Reading a Nanobody Interface, One Mutation at a Time

Let me start with a tyrosine. It sits in a strand of the target, and it offers a binder two things at once: a flat aromatic ring to lie against and a hydroxyl group to hydrogen-bond with. The target is the Tox-REase-5 domain-containing protein from Neisseria weixii, or possibly one domain of it.

Target sequence: MSVADSSRDSIVPALVYNNPDSNGNHFVKFDGYEILPDGTVQLIDSKTQLPLWSETTQRSTALNLERVANAVKQNPNFKVMYEFPDETSRNDAFEFIRDSGFAKQIQTRVRE

The binder is a nanobody, numbered here straight along its chain rather than by an antibody scheme.

Starting binder sequence: EVQLVESGGGLVQAGGSLRLSCVASGIDIGNYPIAWYRQPPGNERDWVATIIGDDSHYADSVKGRFTVSRDNAKNTLYLQMNSLEPEDTATYYCWDQFHRIWGQGTLVTVSS

The predicted pose of the binder on its target:
């Protein structure tokens, strides 16, 4: 896991990536992490739902997913898991992520 | 350029202890998740332990016997290995996930 210094006494799990359309390093920050049995760091972001209620929010969400997916592609030893409170919100997110082309980079599960 | 150099390997009898060192250059080791892996003869590399910030994580096979730690002033990662078993025989590597850099490895042989 790449670690970006966020404050004086905390370390926030983050992925650093380069965006070819803009200058400098960019970061995607996450709520937490877990370490899988093979040592892979799985980054975890807890969501209520993806914003999908209009064409405009769907487009904005797809752009954000693309940024996350690019960060994962540039950091292949990391995985990303989005957690949702119920199967409805998880399924909606999974379908949108899959249809946007990012199912390999961004996994989903129900939060326990 | 980022470099990781392991040392401290050697021959030890079962039940013994060794401390491995991984000296980093080109990065501040406290800002990145650094891990220990090992490769037993004729086998794939296995995850051993990871330190992220102040948190330490271990593979089940080494919990309670191995301790990972970091000395930021010396830019060095340590692996204290106690109660060594013949199954711990391997080349031990440190790994920087962010820069995708392996060290050269240090051989640990545990004799029965």
């Amino acid at each position: 896991m790449s670690v970006a210094d966020s404050s004086r006494d905390s370390i926030v799990p983050a992925l650093v990536y380069n965006n070819p359309d803009s200058n400098g390093n960019h970061f995607v920050k996450f709520d937490g992490y877990e370490i899988l049995p093979d040592g892979t760091v799985q980054l975890i972001d807890s969501k209520t739902q993806l914003p999908l209620w209009s064409e405009t929010t769907q487009r904005s969400t797809a752009l954000n997913l693309e940024r996350v997916a690019n960060a994962v592609k540039q950091n292949p030893n990391f995985k990303v898991m989005y957690e949702f409170p119920d199967e409805t919100s998880r399924n909606d997110a999974f379908e949108f992520i899959r249809d946007s082309g990012f199912a390999k980079q961004i996994q989903t599960r129900v939060r326990e | 350029e980022v470099q990781l150099v392991e040392s401290g390997g050697g021959l030890v009898q079962a039940g013994g202890s060794l401390r491995l060192s991984c000296v980093a250059s080109g990065i501040d080791i406290g800002n990145y998740p650094i891990a220990w892996y090992r490769q037993p003869p004729g086998n794939e590399r296995d995850w051993v332990a990871t330190i992220i910030g102040d948190d330490s994580h271990y593979a089940d096979s080494v919990k309670g016997r191995f301790t990972v730690s970091r000395d930021n002033a010396k830019n060095t990662l340590y692996l204290q290995m106690n109660s060594l078993e013949p199954e711990d025989t391997a080349t031990y590597y440190c790994w920087d996930q962010f820069h995708r850099i392996w060290g050269q490895g240090t051989l640990v042989t545990v004799s029965s």

That tyrosine is Tyr33 of the target. Around it lie Ile35, Gly39 and Val41, then a polar turn with Asn75 and Asn77 leading to the greasy Phe78, and finally the loose start of the chain, Met1 to Ala4. In the starting binder, His57 and Asp55 in CDR2 hydrogen-bond to Tyr33, and Ile52 rests against it. Tyr37 and Trp47, both framework residues, hold the Asp38 region. CDR3 covers Asn77, Phe78 and Ser2.

One caution: the structures and every effect on binding I describe come from a prediction model, not from a laboratory test. Each candidate is one or two mutations made on the best design so far, which I call the incumbent.

The first candidate is H57M/W95D. In the incumbent, His57 hydrogen-bonds to target Tyr33 and lies against Tyr33 and Ile35, while Trp95 in CDR3 only grazes Asn77. With H57M/W95D, this binder is predicted to grip the target worse, so the incumbent stays. The model doesn't settle on a placement for the new side chains, so there are no contacts to read. Methionine can't replace histidine's hydrogen bond, which may matter, but aspartate changed too and the pair can't be separated.

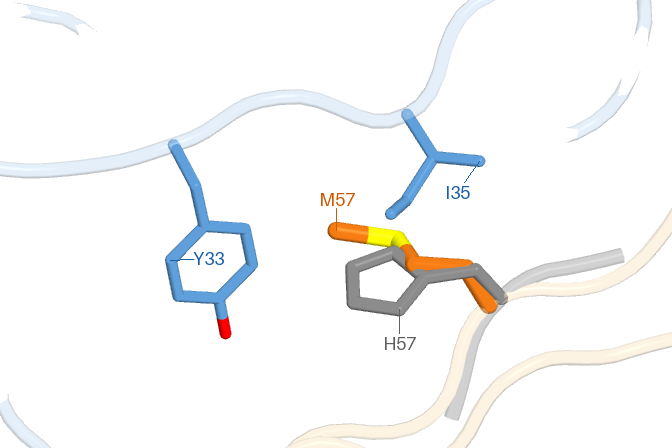
The H57M mutation, with the old side chain in gray, the new one in orange, and target residues Tyr33 and Ile35 in blue. Dashes in these pictures mark polar contacts in a single prediction; a bond that most other predictions lack is treated as absent in the text.

Next, W95T by itself. The tryptophan it removes has only that light touch on Asn77. W95T is worth a look, because it isn't predicted to move binding to the target, and the incumbent stays. Thr95 makes no steady contact. The model also loses two hydrogen bonds elsewhere, from Tyr37 to the backbone of Asp38 and from Gln97 to the backbone of Asn77. One would expect that to cost something, and the contacts don't explain why it doesn't.

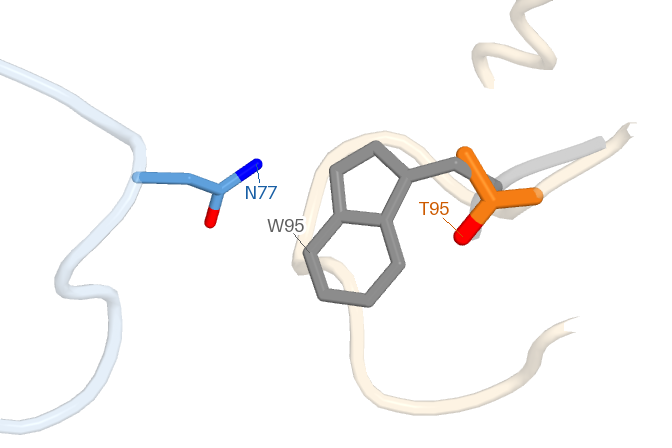
The W95T mutation beside target residue Asn77.

Now a CDR1 and CDR2 pair, N31G/S56T. Neither Asn31 nor Ser56 has a steady contact with the target here. The N31G/S56T variant — no gain, no loss, by the model's reckoning. The incumbent stays. Gly31 now brushes Met1, Ser2 and Val3, and Thr56 still reaches nothing. Contacts that faint probably carry little weight.

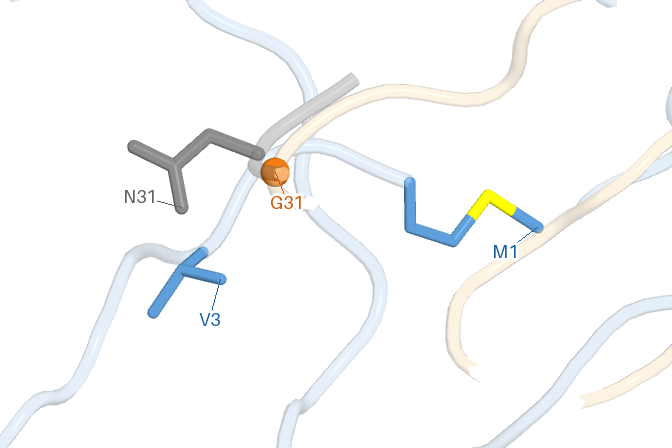
The N31G mutation near target residues Met1 and Val3.

The next candidate is T50R. Thr50 is a small CDR2 residue with no steady target contact of its own. With T50R, this binder is expected to grip the target worse, and the incumbent stays. The arginine has no reliable placement in the model. My inference is that a long, charged side chain is hard to accommodate where a small one sat.

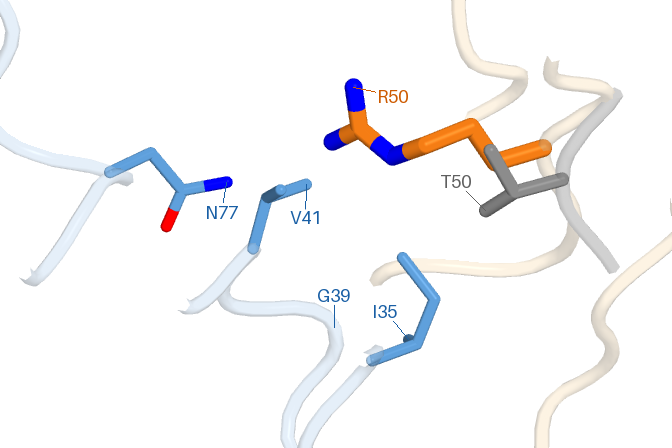
The T50R mutation with target residues Ile35, Gly39, Val41 and Asn77.

Back to position 57, this time with H57Q alone. The histidine it replaces both hydrogen-bonds to Tyr33 and lies against Tyr33 and Ile35. H57Q is worth a look, because it is predicted to impair binding to the target. The incumbent keeps its histidine. Glutamine's placement is uncertain too, but the chemistry is suggestive: it can still hydrogen-bond, yet it has no aromatic ring to set against the tyrosine.

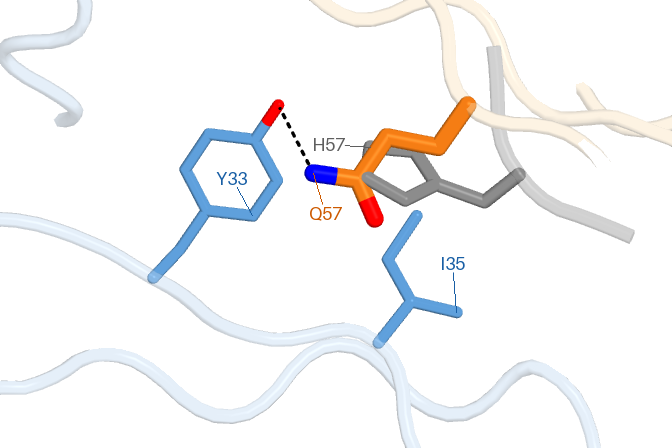
The H57Q mutation facing target residues Tyr33 and Ile35.

Staying in CDR2, we have I52A/G53T. Ile52 rests against target Tyr33, and its neighbor Gly53 grazes Ile11. The I52A/G53T variant — drop; it is modelled as binding the target worse. The incumbent stays. Neither new residue is placed with confidence. Alanine is smaller than isoleucine and offers Tyr33 less surface, which would fit the result, but threonine arrived with it and may share the blame.

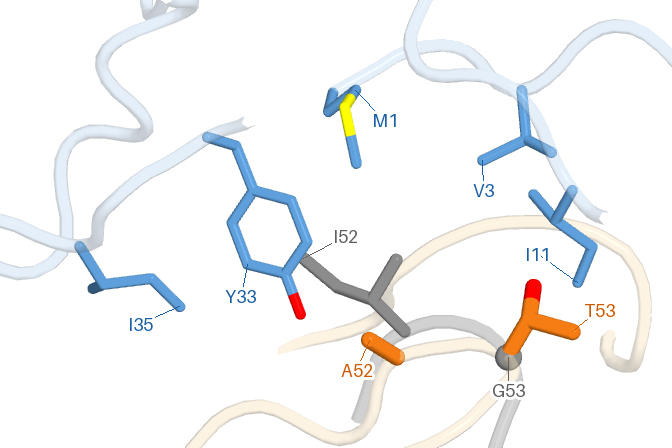
The I52A/G53T variant laid onto the earlier design's pose, with target residues Met1, Val3, Ile11, Tyr33 and Ile35.

Over to CDR3 and F98N. Phe98 lies against Ser2, near the start of the target chain. With F98N, this binder is predicted to grip the target better, and it becomes the new incumbent. The asparagine side chain hydrogen-bonds to the backbone of Met1. A plausible reading is that a polar side chain suits this exposed stretch of backbone better than a large greasy ring resting on a small serine.

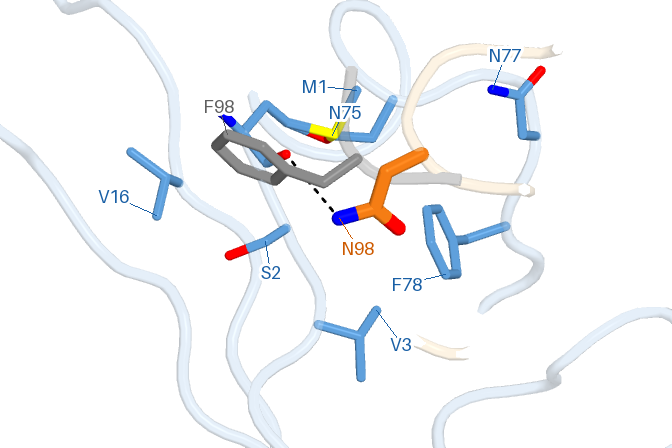
The F98N mutation among target residues Met1, Ser2, Val3, Val16, Asn75, Asn77 and Phe78.

One residue earlier in the loop is Q97P. Gln97 is busy: its backbone hydrogen-bonds to Asn77, its side chain hydrogen-bonds to the backbone of Asn77, and it also lies against Asn77 and Phe78. Q97P is worth a look, because it is predicted to improve binding to the target. It becomes the incumbent. The side-chain hydrogen bond goes, but the backbone one stays, Pro97 rests on Phe78, and Trp95 now settles against Asn77. Nonpolar proline probably suits Phe78 better than polar glutamine does.

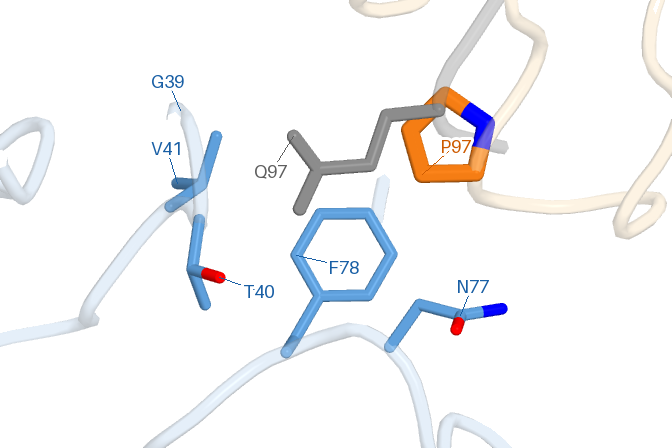
The Q97P mutation with target residues Gly39, Thr40, Val41, Asn77 and Phe78.

The next pair is G53L/R100Q. Gly53 has no steady contact in this incumbent, and Arg100, in CDR3, lies along target Pro76. The G53L/R100Q variant — no gain, no loss, as predicted. The incumbent stays. Leu53 reaches Ile11, greasy against greasy, while Gln100 keeps only a light touch on Pro76 and Asn77. One contact grows as the other shrinks, so they may offset each other, though the pair can't show that.

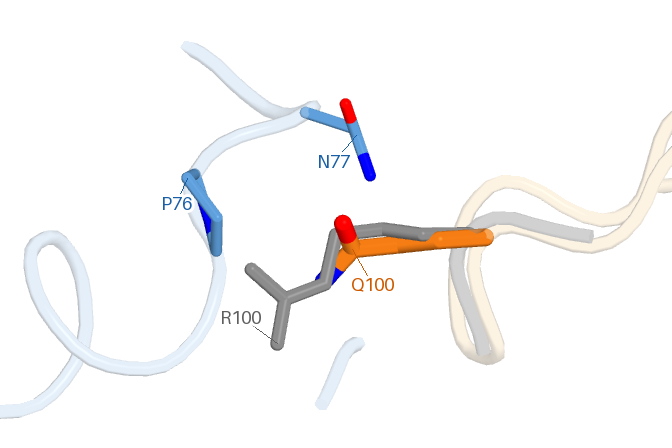
The R100Q mutation near target residues Pro76 and Asn77.

Position 97 returns with P97M. The proline hydrogen-bonds to Asn77 through its backbone and rests on Phe78. With P97M, this binder is modelled as gripping the target worse, so proline stays in the incumbent. Met97 keeps both of those contacts and even adds Val41. What disappears is the neighboring contact between Asn98 and Phe78. Perhaps the longer side chain crowds its neighbor away, and the extra reach doesn't pay for it.

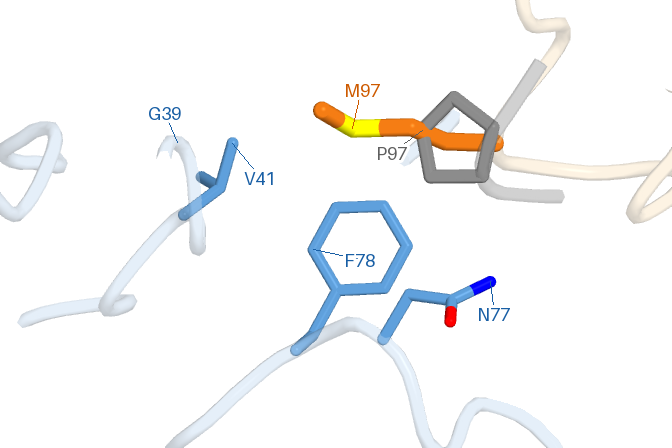
The P97M mutation with target residues Gly39, Val41, Asn77 and Phe78.

Two CDR2 residues change in I52L/D55Y. Ile52 rests against Tyr33, and Asp55 at this stage only grazes the same tyrosine. I52L/D55Y is worth a look, because it is predicted to impair binding to the target severely. The incumbent stays. Neither new side chain has a trustworthy placement. Leucine is about as big and greasy as isoleucine, while tyrosine is far bulkier than aspartate and lacks its charge. Still, the pair doesn't tell us which change does the damage.

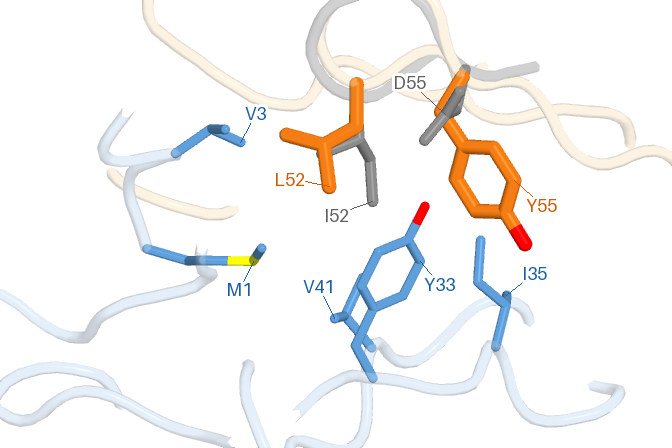
The I52L/D55Y variant laid onto the earlier design's pose, with target residues Met1, Val3, Tyr33, Ile35 and Val41.

Another CDR3 pair is W95Q/P97N. Trp95 now lies against Asn77, and Pro97 combines its backbone hydrogen bond to Asn77 with packing on Phe78. The W95Q/P97N variant — drop; it is predicted to bind the target worse. The incumbent stays. Asn97 keeps the backbone hydrogen bond but loses Phe78, and Gln95 only skims Asn77. Asp55 regains a hydrogen bond to Tyr33, without rescuing the candidate. Two nonpolar residues became polar together, and that loss of greasy surface is the likely cost.

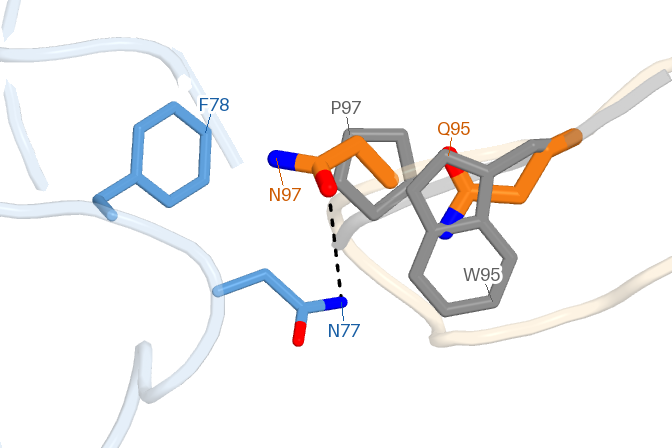
The W95Q/P97N variant with target residues Asn77 and Phe78.

The next candidate, I34M/R100N, joins a CDR1 residue to a CDR3 one. Ile34 has no steady target contact, and Arg100 lies along Pro76. With I34M/R100N, this binder is expected to grip the target better, and it takes over as incumbent. Met34 still doesn't touch the target, and Asn100 merely brushes Asn77. The visible gain is elsewhere, where Ile52 now rests against Met1. The contacts don't say which mutation brings that about.

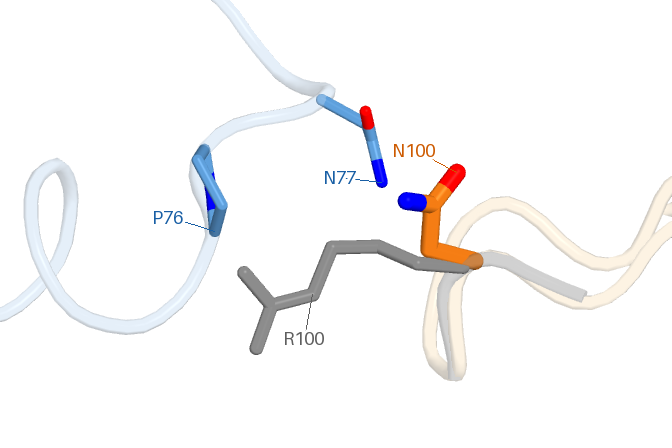
The R100N mutation near target residues Pro76 and Asn77.

Then N31L/N98Y. In this incumbent Asn31 lies against Val3, while the side chain of Asn98 hydrogen-bonds to the backbone of Met1 and also rests on Met1 and Phe78. N31L/N98Y is worth a look, because it is predicted to impair binding to the target. The incumbent stays. Tyr98 spreads over Val3, Val16 and Phe78, and Asn100 gains a hydrogen bond to Asn77, but the one to Met1 is gone. Leu31 only skims Ser2 and Ser6. Losing the Met1 hydrogen bond may be what costs most, though both mutations could contribute.

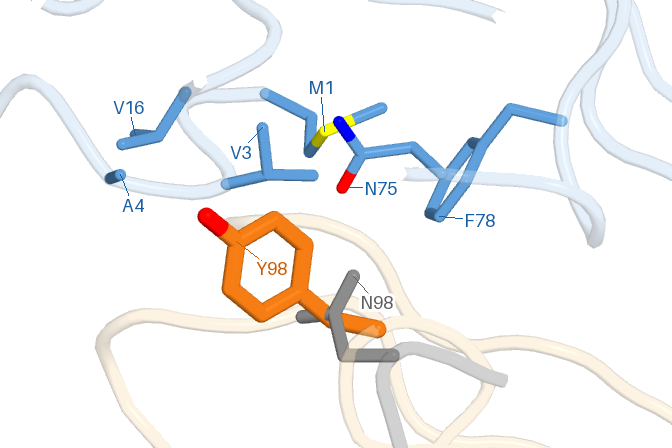
The N98Y mutation among target residues Met1, Val3, Ala4, Val16, Asn75 and Phe78.

Leucine at 31 appears again in N31L/H57W. Asn31 lies against Val3, and His57 has its hydrogen bond to Tyr33 plus its packing on Tyr33 and Ile35. The N31L/H57W variant — drop; the model has it binding the target worse. The incumbent stays. Trp57 still covers Tyr33 and Ile35, but the hydrogen bond is lost, and Leu31 has only a faint touch on Val3 and Ala4. An aromatic ring alone may not be enough at 57, with the caveat that position 31 changed as well.

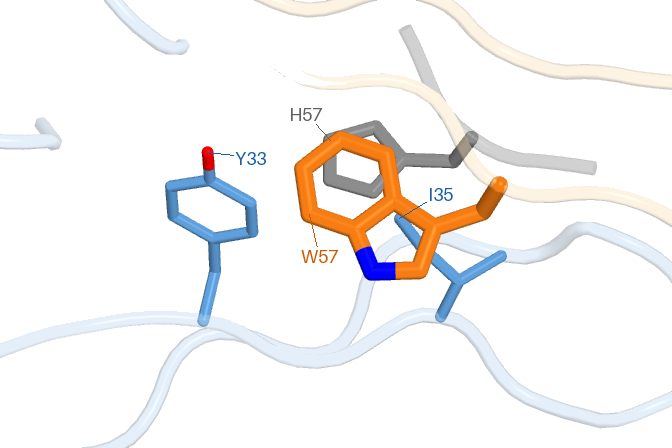
The H57W mutation facing target residues Tyr33 and Ile35.

Now G53L on its own. Gly53 has no steady contact with the target. With G53L, this binder is predicted to grip the target about the same, and the incumbent stays. Leu53 just grazes Ile11, and so slight a greasy contact probably adds little.

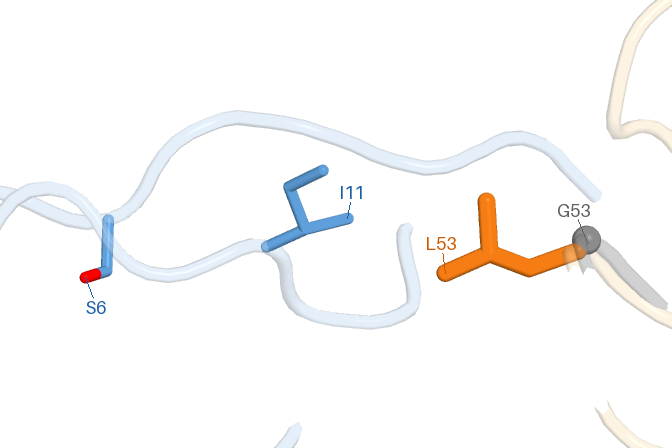
The G53L mutation near target residues Ser6 and Ile11.

That is the last candidate. The best design carries four mutations, I34M, Q97P, F98N and R100N, and is predicted to bind far better than the starting binder.

Final binder sequence: EVQLVESGGGLVQAGGSLRLSCVASGIDIGNYPMAWYRQPPGNERDWVATIIGDDSHYADSVKGRFTVSRDNAKNTLYLQMNSLEPEDTATYYCWDPNHNIWGQGTLVTVSS

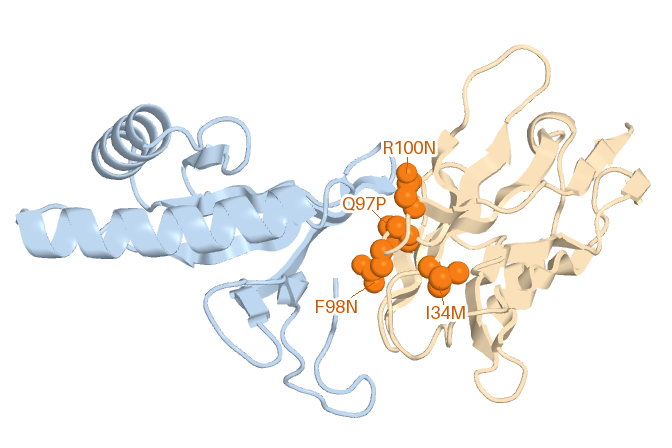
The whole final complex, with the target in pale blue, the binder in pale orange, and the side chains that differ from the start as orange spheres.

So what does this target want from a binder? The predictions favor histidine at 57, which offers Tyr33 both a ring and a hydrogen bond; glutamine alone loses, as do methionine and tryptophan in pairs. They favor a compact, nonpolar proline at 97 against Phe78, over glutamine and methionine, and over asparagine in a pair. At 98 they favor asparagine, whose side chain reaches the backbone of Met1; phenylalanine is worse, and so is tyrosine in a pair.

Other lessons are softer. Isoleucine at 52 looks worth keeping, since both replacements lose, but each came with a partner. Asparagine at 100 and methionine at 34 arrived together, so neither can claim the gain. Trp95 could be swapped for threonine at no predicted cost early on, but that was before it settled against Asn77. Tyr37 and Trp47 hold the Asp38 region and were never varied, so their value is read from contacts alone.

As for what to avoid, the predictions warn against arginine at 50, and more tentatively against leucine at 31, which appears only in losing pairs. Position 53 tolerates leucine but gains nothing from it. The broader lesson is to match each patch: a ring that can also hydrogen-bond for Tyr33, a compact greasy residue for Phe78, and a small polar one for the backbone at Met1.